The site on this target, a phosphotyrosine protein phosphatase I domain-containing protein from Bacteroidota, posed a problem in polar recognition. Its helices, strands and loops were rich in lysines, acids and amides, with a few aromatic rings among them. A binder displacing water from such a surface has to replace the lost hydrogen bonds with its own.

Target sequence: MIKNIILSILVIYTIFACETNSKSKEIVFVCTHGAARSPIATAYFNKLAKEHNLNYHAVFRGTEPDSSLTQETVNGLAIDGFDTKNWKPEKVTMNDIEKANKVITFDCSVPSASADEMIEWNGTPSISKDYNIARDVIKNHVEQLIEKLKKE

Starting nanobody (VHH): QVQLVESGGGLVQAGASLRLSCAASGSISDSGGSAFGWYRQAPGKQRELVAAILAADGYTNYADSVKGRFTISRDRAKNMVYLQMNSLKPEDTAVYYCNFDFLSGSNYYESWGQGTQVTVSS

Folding the sequences together gives this model.
């Protein structure tokens, strides 16, 4: 009786120790409204990560999210070849931060607990004034991040 | 979410061909970042990408070790994903997993099949 119970407990313990991990690590881009800078960064990151076969993906969040992406962002990303149908700004949560491999902020603050790495990309030019200039600043940051991730 | 069931594995000799099938069911979305993939894992090794196909436009990507030998394809009407494996080598011996990544800018999730064994004897 007792010997069989101990054996059963050991089998259960070894089964629980064989959990599979997600194949992809999450990057969380955060701006205040989740409607311009962080969606643009997310689009370019996911494209480049796929092109380089990196085990990373990105999502975007807002600290005070709008209900939708800005029209300038939707139009600019569409011209750039991205489909943003069903993209919706969502409020950043503690779970988002805890799950993230990296949290990257655009001129905003998030609780920093439990994130593996926090990165700040401050001073992005206005999307509404000139999408192309602002997009190119964000794209350059994303390209540099991608080059770092290729070495890890 | 999406459920995936693989079939078509087996024991073959080196140089043979084999076609794996993946039946996908559930709420499948063809959003721009979403993809189907085949992964493989040999005993004692990490799971590795074999081939991927983007759900929206059908763009494909392959591991270097299988380029020119393996072809991923999708039948949208049947919700099937295939891996045609030609010129098989003993090094291709592994459990092959079908995968679906849902990726929109707002959300990400993964779905995995249970796997199908491919064994290539010399």
């Amino acid at each position: 009786m007792i010997k069989n119970i101990i054996l059963s407990i050991l089998v259960i313990y070894t089964i629980f120790a064989c959990e599979t991990n997600s194949k992809s690590k999450e990057i969380v881009f955060v701006c205040t409204h989740g409607a311009a800078r962080s969606p643009i960064a997310t689009a370019y990151f996911n494209k480049l990560a796929k092109e380089h076969n990196l085990n990373y993906h990105a999502v975007f969040r807002g600290t005070e999210p709008d209900s939708s992406l800005t029209q300038e962002t939707v139009n600019g990303l569409a011209i750039d070849g991205f489909d943003t149908k069903n993209w919706k700004p969502e409020k950043v949560t503690m779970n988002d931060i805890e799950k993230a491999n990296k949290v990257i902020t655009f001129d905003c603050s998030v609780p920093s607990a439990s994130a593996d790495e926090m990165i700040e990309w401050n001073g992005t030019p206005s999307i509404s004034k000139d999408y192309n200039i602002a997009r190119d600043v964000i794209k350059n940051h994303v390209e540099q991040l991608i080059e770092k991730l290729k070495k890890e | 979410q999406v459920q995936l069931v693989e079939s078509g594995g087996g024991l073959v000799q080196a140089g043979a061909s084999l076609r794996l099938s993946c039946a996908a069911s559930g709420s499948i979305s063809d959003s721009g970042g979403s993809a189907f993939g085949w992964y493989r894992q040999a005993p004692g090794k990490q799971r590795e990408l074999v081939a991927a196909i983007l759900a929206a436009d059908g763009y494909t990507n392959y591991a270097d070790s299988v380029k020119g030998r393996f072809t991923i394809s999708r039948d949208r009407a049947k919700n099937m994903v295939y891996l045609q494996m030609n010129s098989l080598k003993p090094e291709d011996t592994a459990v092959y997993y079908c995968n679906f990544d849902f990726l929109s800018g707002s959300n990400y999730y993964e779905s995995w099949g249970q796997g199908t064994q491919v064994t290539v004897s010399s």

Every structure and binding outcome described here came from a structure prediction model, and none was measured. Residues are numbered sequentially along each chain, without an antibody numbering scheme.

The starting design, the first running best, made most of its contacts through CDR3. Its D101 formed salt bridges with target K23 and K50, while L103 and Y108 lay against target H57. Binder G105, S106 and E110 supplied hydrogen bonds, and framework Y39 and W112 met target K23.

## Mutant 1

A35I+S106N, in CDR1 and CDR3, was predicted to destabilize the complex greatly. A35 had only grazed target K50, while S106 had hydrogen-bonded to target R61 and the K88 backbone. Both side chains grew, so crowding was possible, but no reliable pose emerged to show it.

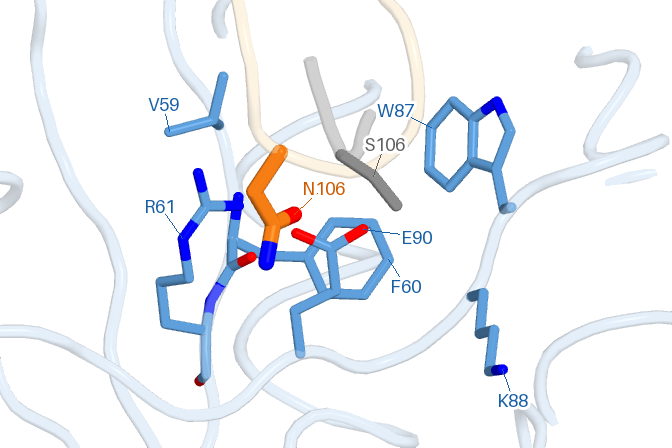
S106N laid onto the earlier pose, with the old side chain gray, the new one orange, and target residues including R61 and K88 blue. Throughout, dashed lines are the polar contacts of just the one model drawn; a bond that most other predictions lack is treated as absent in the text.

## Mutant 2

With N61Y+S106L, predicted affinity fell. Binder N61, in CDR2, had made only glancing contact with target K50 and N53. Leucine removed the hydroxyl that S106 had offered the target K88 backbone, a possible cost, although the mutant could not be placed with confidence.

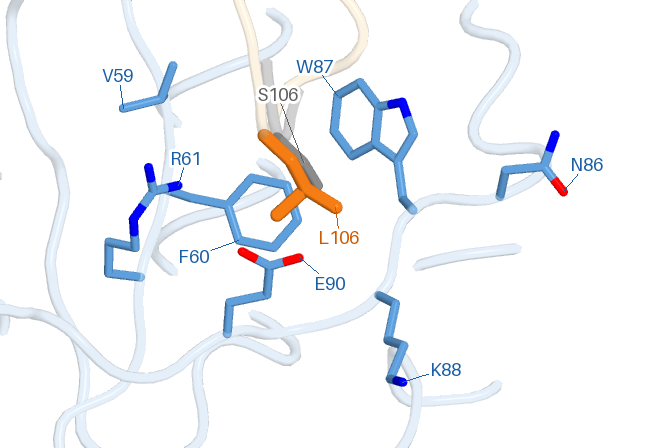
S106L near target F60, R61, K88 and E90.

## Mutant 3

The CDR3 combination D101L+Y108R+E110D gave a large predicted loss. Leucine could not keep the salt bridges to target K23 and K50, arginine replaced the ring against target S24 and H57, and aspartate shortened the reach toward target S22 through S24. The pose was uncertain, but added net positive charge plausibly suited these lysines poorly.

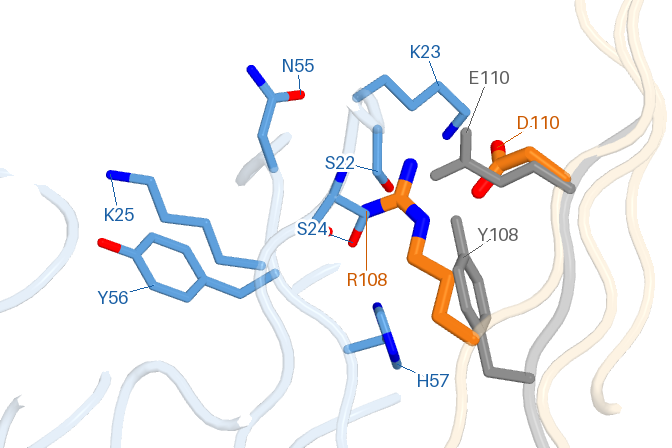
Y108R+E110D overlaid on the earlier pose, with target S22, K23, S24 and H57.

## Mutant 4

S106A+N107Q, both in CDR3, left predicted affinity about the same. A106 lost the side-chain bond to the target K88 backbone, but kept its backbone bond to target R61 and rested against F60 and E90. The longer Q107 hydrogen-bonded to target E90, which asparagine had scarcely reached, while binder E110 lost its bond to the target S24 backbone. Gains and losses may have cancelled, and the edits were not kept.

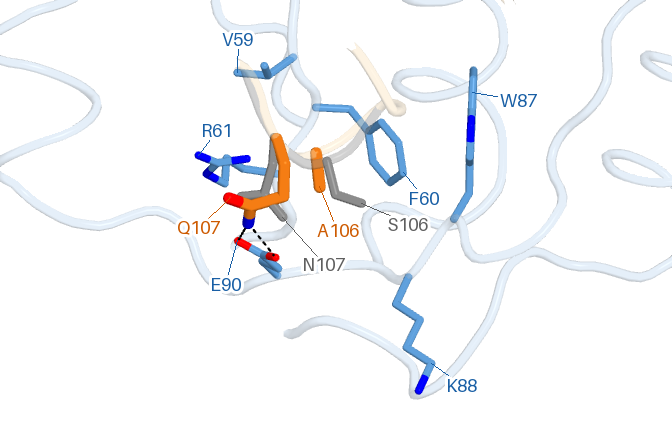
S106A+N107Q beside target F60, R61, K88 and E90.

## Mutant 5

G105W+S106A+Y108T was strongly disfavored by the calculation. Binder G105 had paired backbone to backbone with target F60, a close approach that may have left no room for tryptophan. Threonine also removed the aromatic surface against target H57. No dependable pose resulted, though the earlier tolerance of S106A made the other edits likelier causes.

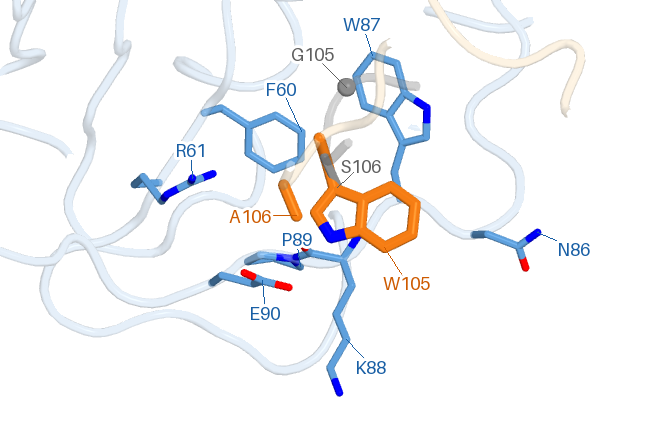
G105W+S106A with target F60, R61, W87 and K88.

## Mutant 6

Predicted affinity fell sharply with S104F+Y108N. S104, in CDR3, had only brushed target A58 and W87, whereas Y108 had leaned on target S24 and H57. Either new bulk at 104 or the missing ring at 108 could have been responsible, and the new contacts were unresolved.

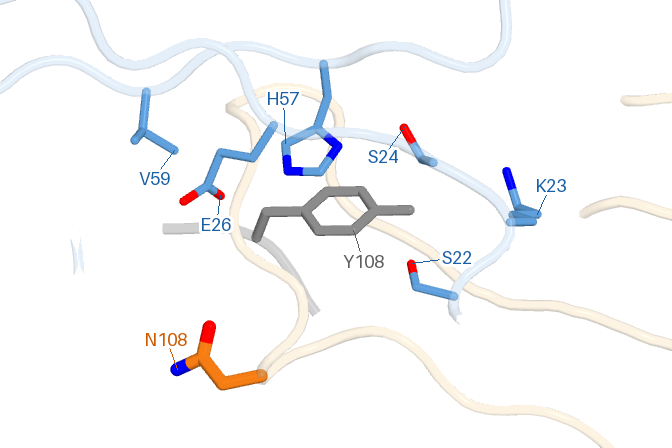
Y108N superimposed on the earlier pose, near target S24, H57 and V59.

## Mutant 7

N61K+S106D was expected to reduce affinity. In the starting geometry, lysine would have stood near target K50, a like charge, and aspartate could not have donated a hydrogen bond as serine can. Both explanations remained inferences, since the mutant's placement was unreliable.

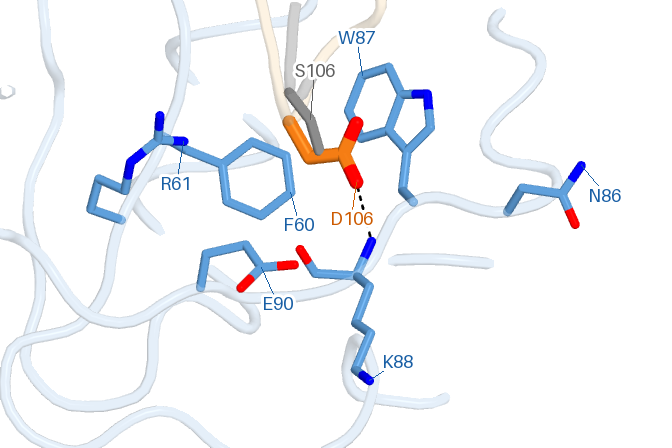
S106D among target R61, K88 and E90.

## Mutant 8

L103V+E110D came out as a predicted loss. Each edit preserved the chemistry but removed a carbon. L103 had reached target N46 and H57, and E110 had bonded to target S22 and the K23 and S24 backbone. Reach may have mattered, though there was no trustworthy pose to check.

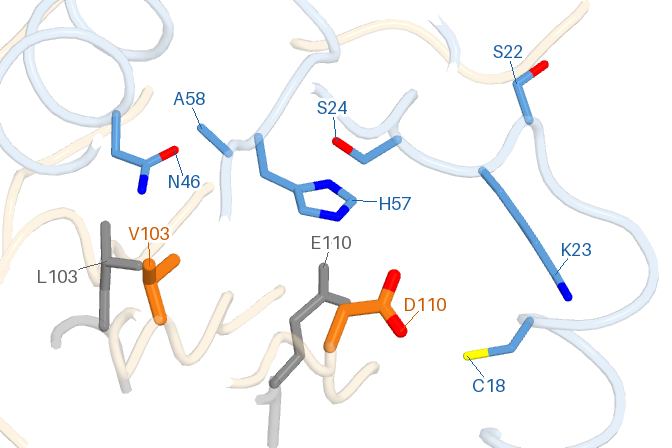
L103V+E110D with target S22, K23, N46 and H57.

## Mutant 9

The calculation disfavored L103I+G105H. Isoleucine moved the branch point of the side chain facing target N46 and H57, and histidine added a ring where glycine had bonded to the target F60 backbone. With no settled pose, their effects could not be separated.

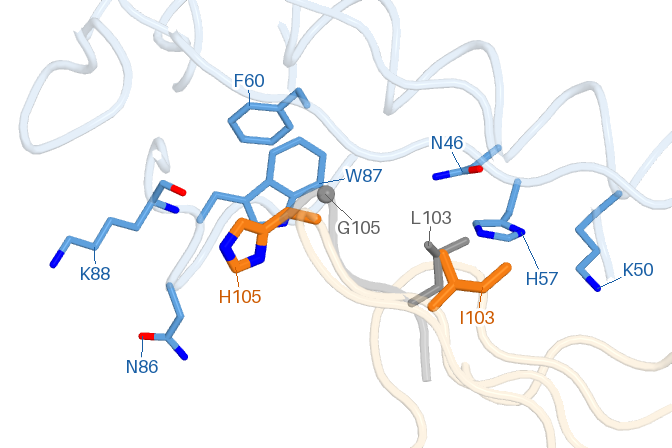
L103I+G105H near target N46, H57, F60 and W87.

## Mutant 10

G105H+Y108N was expected to reduce affinity substantially. It replaced both the glycine beside target F60 and the tyrosine against target H57, and gave no credible binding geometry. The loss exceeded that of L103I+G105H, suggesting that Y108N was the more costly partner.

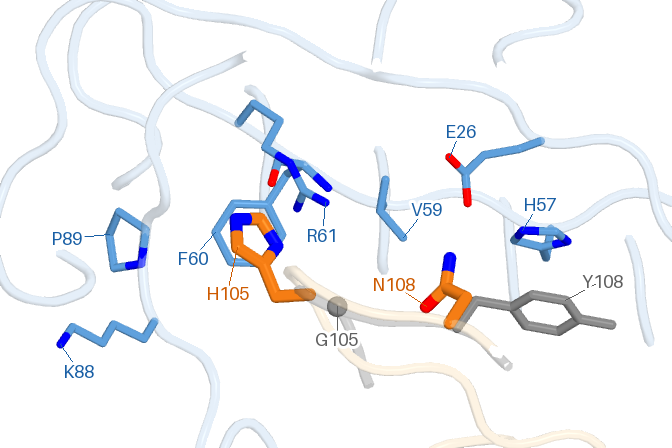
G105H+Y108N laid onto the earlier pose, with target H57, V59 and F60.

## Mutant 11

D101Y+L103T was predicted to destabilize the complex. Tyrosine removed the charge that had paired with target K23 and K50, while threonine offered less nonpolar surface to target N46 and H57. Either could have contributed, but the new arrangement was too uncertain to read.

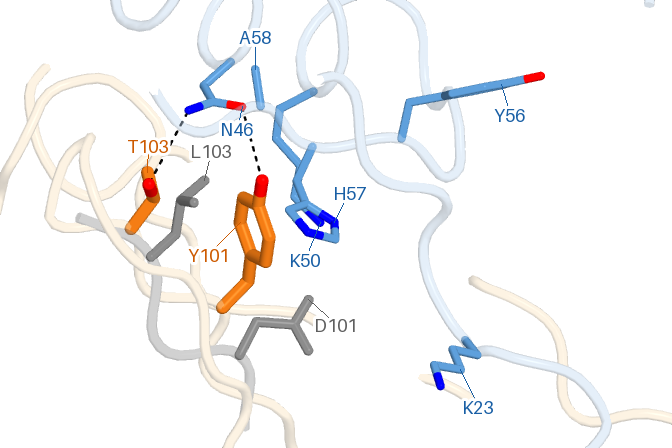
D101Y+L103T beside target K23, N46, K50 and H57.

## Mutant 12

A large predicted loss followed G105A+Y108P. Alanine allows fewer backbone conformations than glycine, and proline both constrains the chain and lacks an amide hydrogen. Besides removing the ring against target H57, the pair may have distorted CDR3 near target F60. No convincing pose was found.

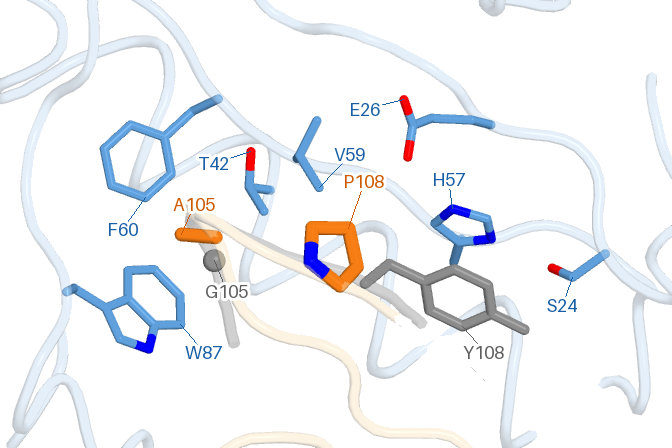
G105A+Y108P overlaid on the earlier pose, near target S24, H57 and F60.

## Mutant 13

For S106H+N107W+Y108Q, predicted affinity fell. Rings replaced the small polar residues near target R61, K88 and E90, and glutamine replaced the ring against target H57. This redistribution of bulk may have fitted poorly, although the pose remained undetermined.

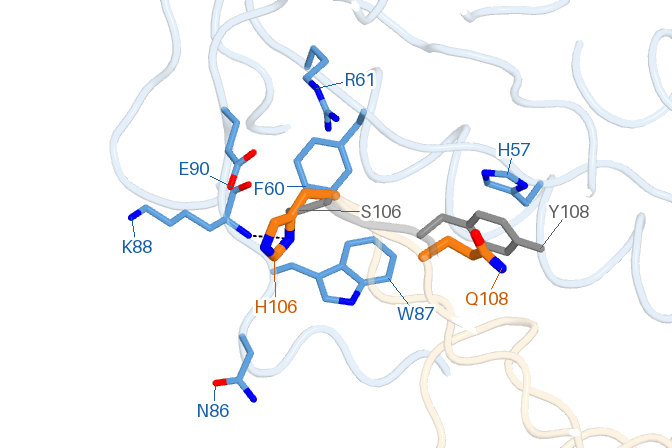
S106H+Y108Q with target H57, R61, K88 and E90.

## Mutant 14

Y108N+E110T was disfavored by the calculation. Both original residues had contacted target S24, and their shorter replacements probably could not span the same distances, though the model gave no firm placement. The starting design was still the running best.

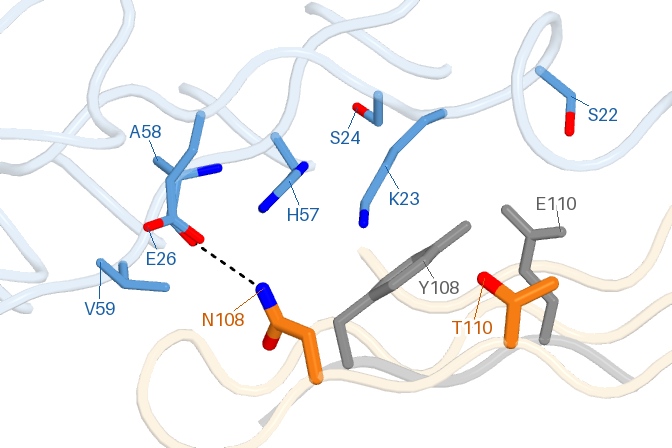
Y108N+E110T near target S22, K23, S24 and H57.

## Mutant 15

A35D+S104R was predicted to stabilize the complex. D35 lay against target K50, which alanine had hardly met, placing an acid near a base without a modelled salt bridge. R104 only skimmed target N86.

The pose shifted. Binder L103 left target N46 for W87, G105 exchanged its backbone bond to target F60 for one to N86, and binder A52 met target K50. S106 lost its side-chain bond to the target K88 backbone. The gain may have come from this repositioning, which neither edit could claim alone. This mutant became the running best.

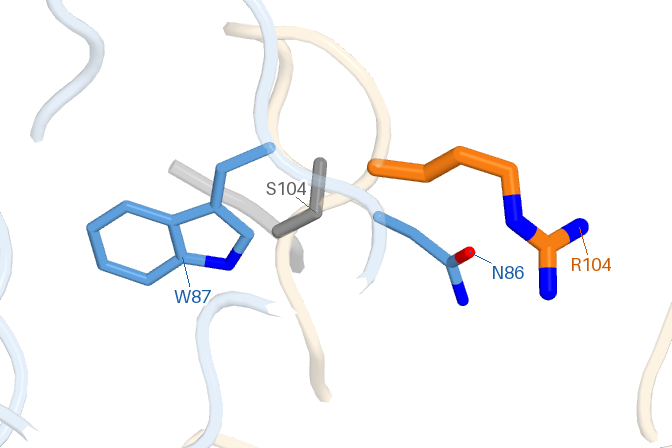
S104R beside target N86 and W87.

## Mutant 16

Added to the new running best, A56L+L103F+S106V produced a large predicted loss. In CDR2, L56 remained as marginal to target G81 as alanine had been. The pose moved again, with F103 against target N46 instead of W87.

V106 kept its packing and its backbone bond to target R61, but lost serine's side-chain bonds to target R61, E90 and the F60 backbone. The backbone bonds from binder 105 and 106 to target K88 also disappeared, as did the bond from N107 to target E90. Disruption of this network was a likely cause, and the edits were dropped.

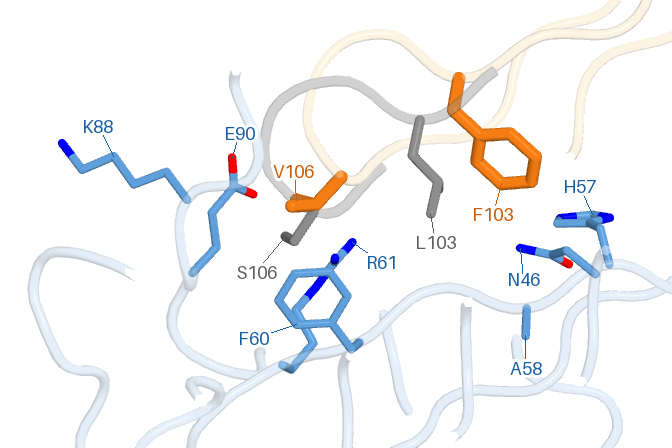
L103F+S106V with target N46, F60, R61 and E90.

## Mutant 17

Predicted affinity rose with A56H+L103I. Where alanine had barely reached target G81, H56 nestled against target K47, G81 and F82 and hydrogen-bonded to the D80 backbone, as suits a ring that is both flat and polar. I103 retained target W87 and added T42. Either edit could have helped, and both were carried into the running best. L103I had earlier accompanied a loss, but with G105H and in a different background.

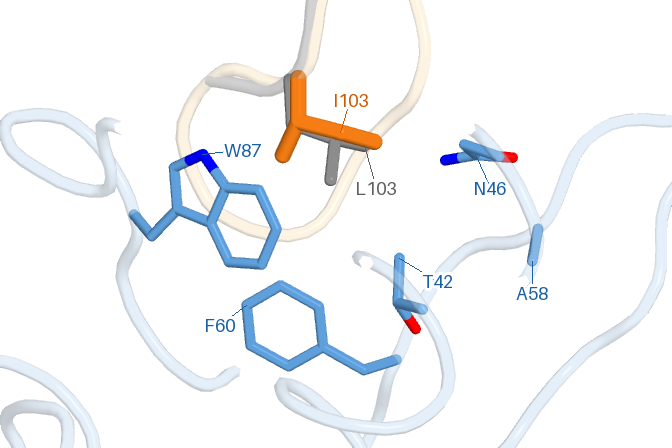
L103I among target T42, N46, F60 and W87.

## Mutant 18

G33A+D35A+I103Q was expected to enhance affinity greatly. In CDR1, the new methyl of A33 met target F82, whereas glycine had only grazed target D83. D35 had by then drifted to the fringe of target K50, and the restored alanine sat against that lysine. Q103 kept target W87 but gave up T42.

Elsewhere, binder S31 gained a bond to the target D83 backbone, D57 a salt bridge with target K47, and N61 contact with target N53. Binder H56 released target K47 and D80, and A52 left target K50. Better seating of CDR1 and CDR2 plausibly outweighed those losses, though no edit was isolated. This mutant became the running best.

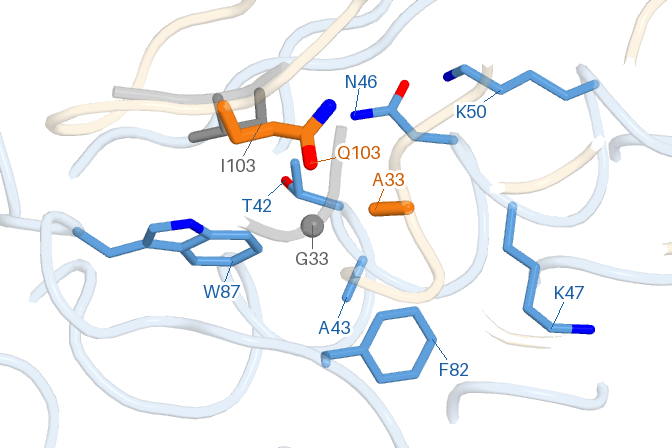
G33A+I103Q with target T42, K50, F82 and W87.

## What the predictions favored

Mutant 18 was the overall best, with a confidently modelled interface and a large predicted gain over the start. Its net edits were G33A+A56H+L103Q+S104R.

Final sequence: QVQLVESGGGLVQAGASLRLSCAASGSISDSGASAFGWYRQAPGKQRELVAAILAHDGYTNYADSVKGRFTISRDRAKNMVYLQMNSLKPEDTAVYYCNFDFQRGSNYYESWGQGTQVTVSS

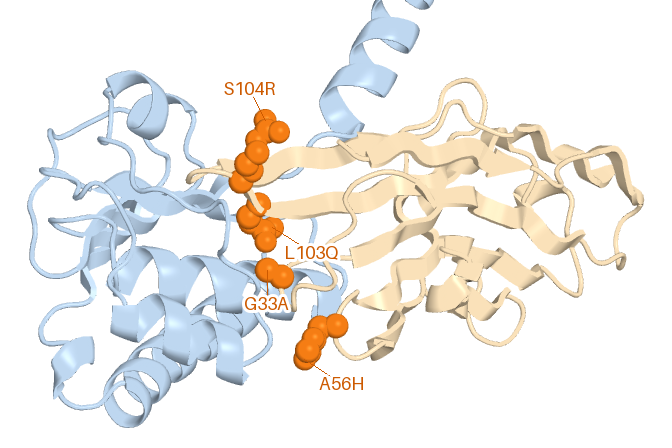
The whole final complex, with the target pale blue, the binder pale orange, and side chains that differ from the start as orange spheres.

The predictions favored a CDR3 with small residues lying close to the target backbone. G105 paired with target N86 and K88, while S106 hydrogen-bonded to target F60, R61, K88 and E90. Around them, the favored design kept an acid at 101 for target K50 and an aromatic ring at 108 for target H57. Position 103 accommodated a medium-sized side chain against target W87, whether aliphatic or amide.

The gains also spread the interface into the other loops. Small side chains at binder 33 and 35 met target F82 and K50, serines at 29 and 31 bonded to target D83, H56 rested on target G81, and the acid at 57 paired with target K47.

The calculations argued against enlarging G105 or S106, replacing Y108, or removing the charge of D101. Every mutant with such an edit was disfavored, as were those shortening E110 in the starting design. All these edits came in combinations, so their individual predicted costs remained inferences.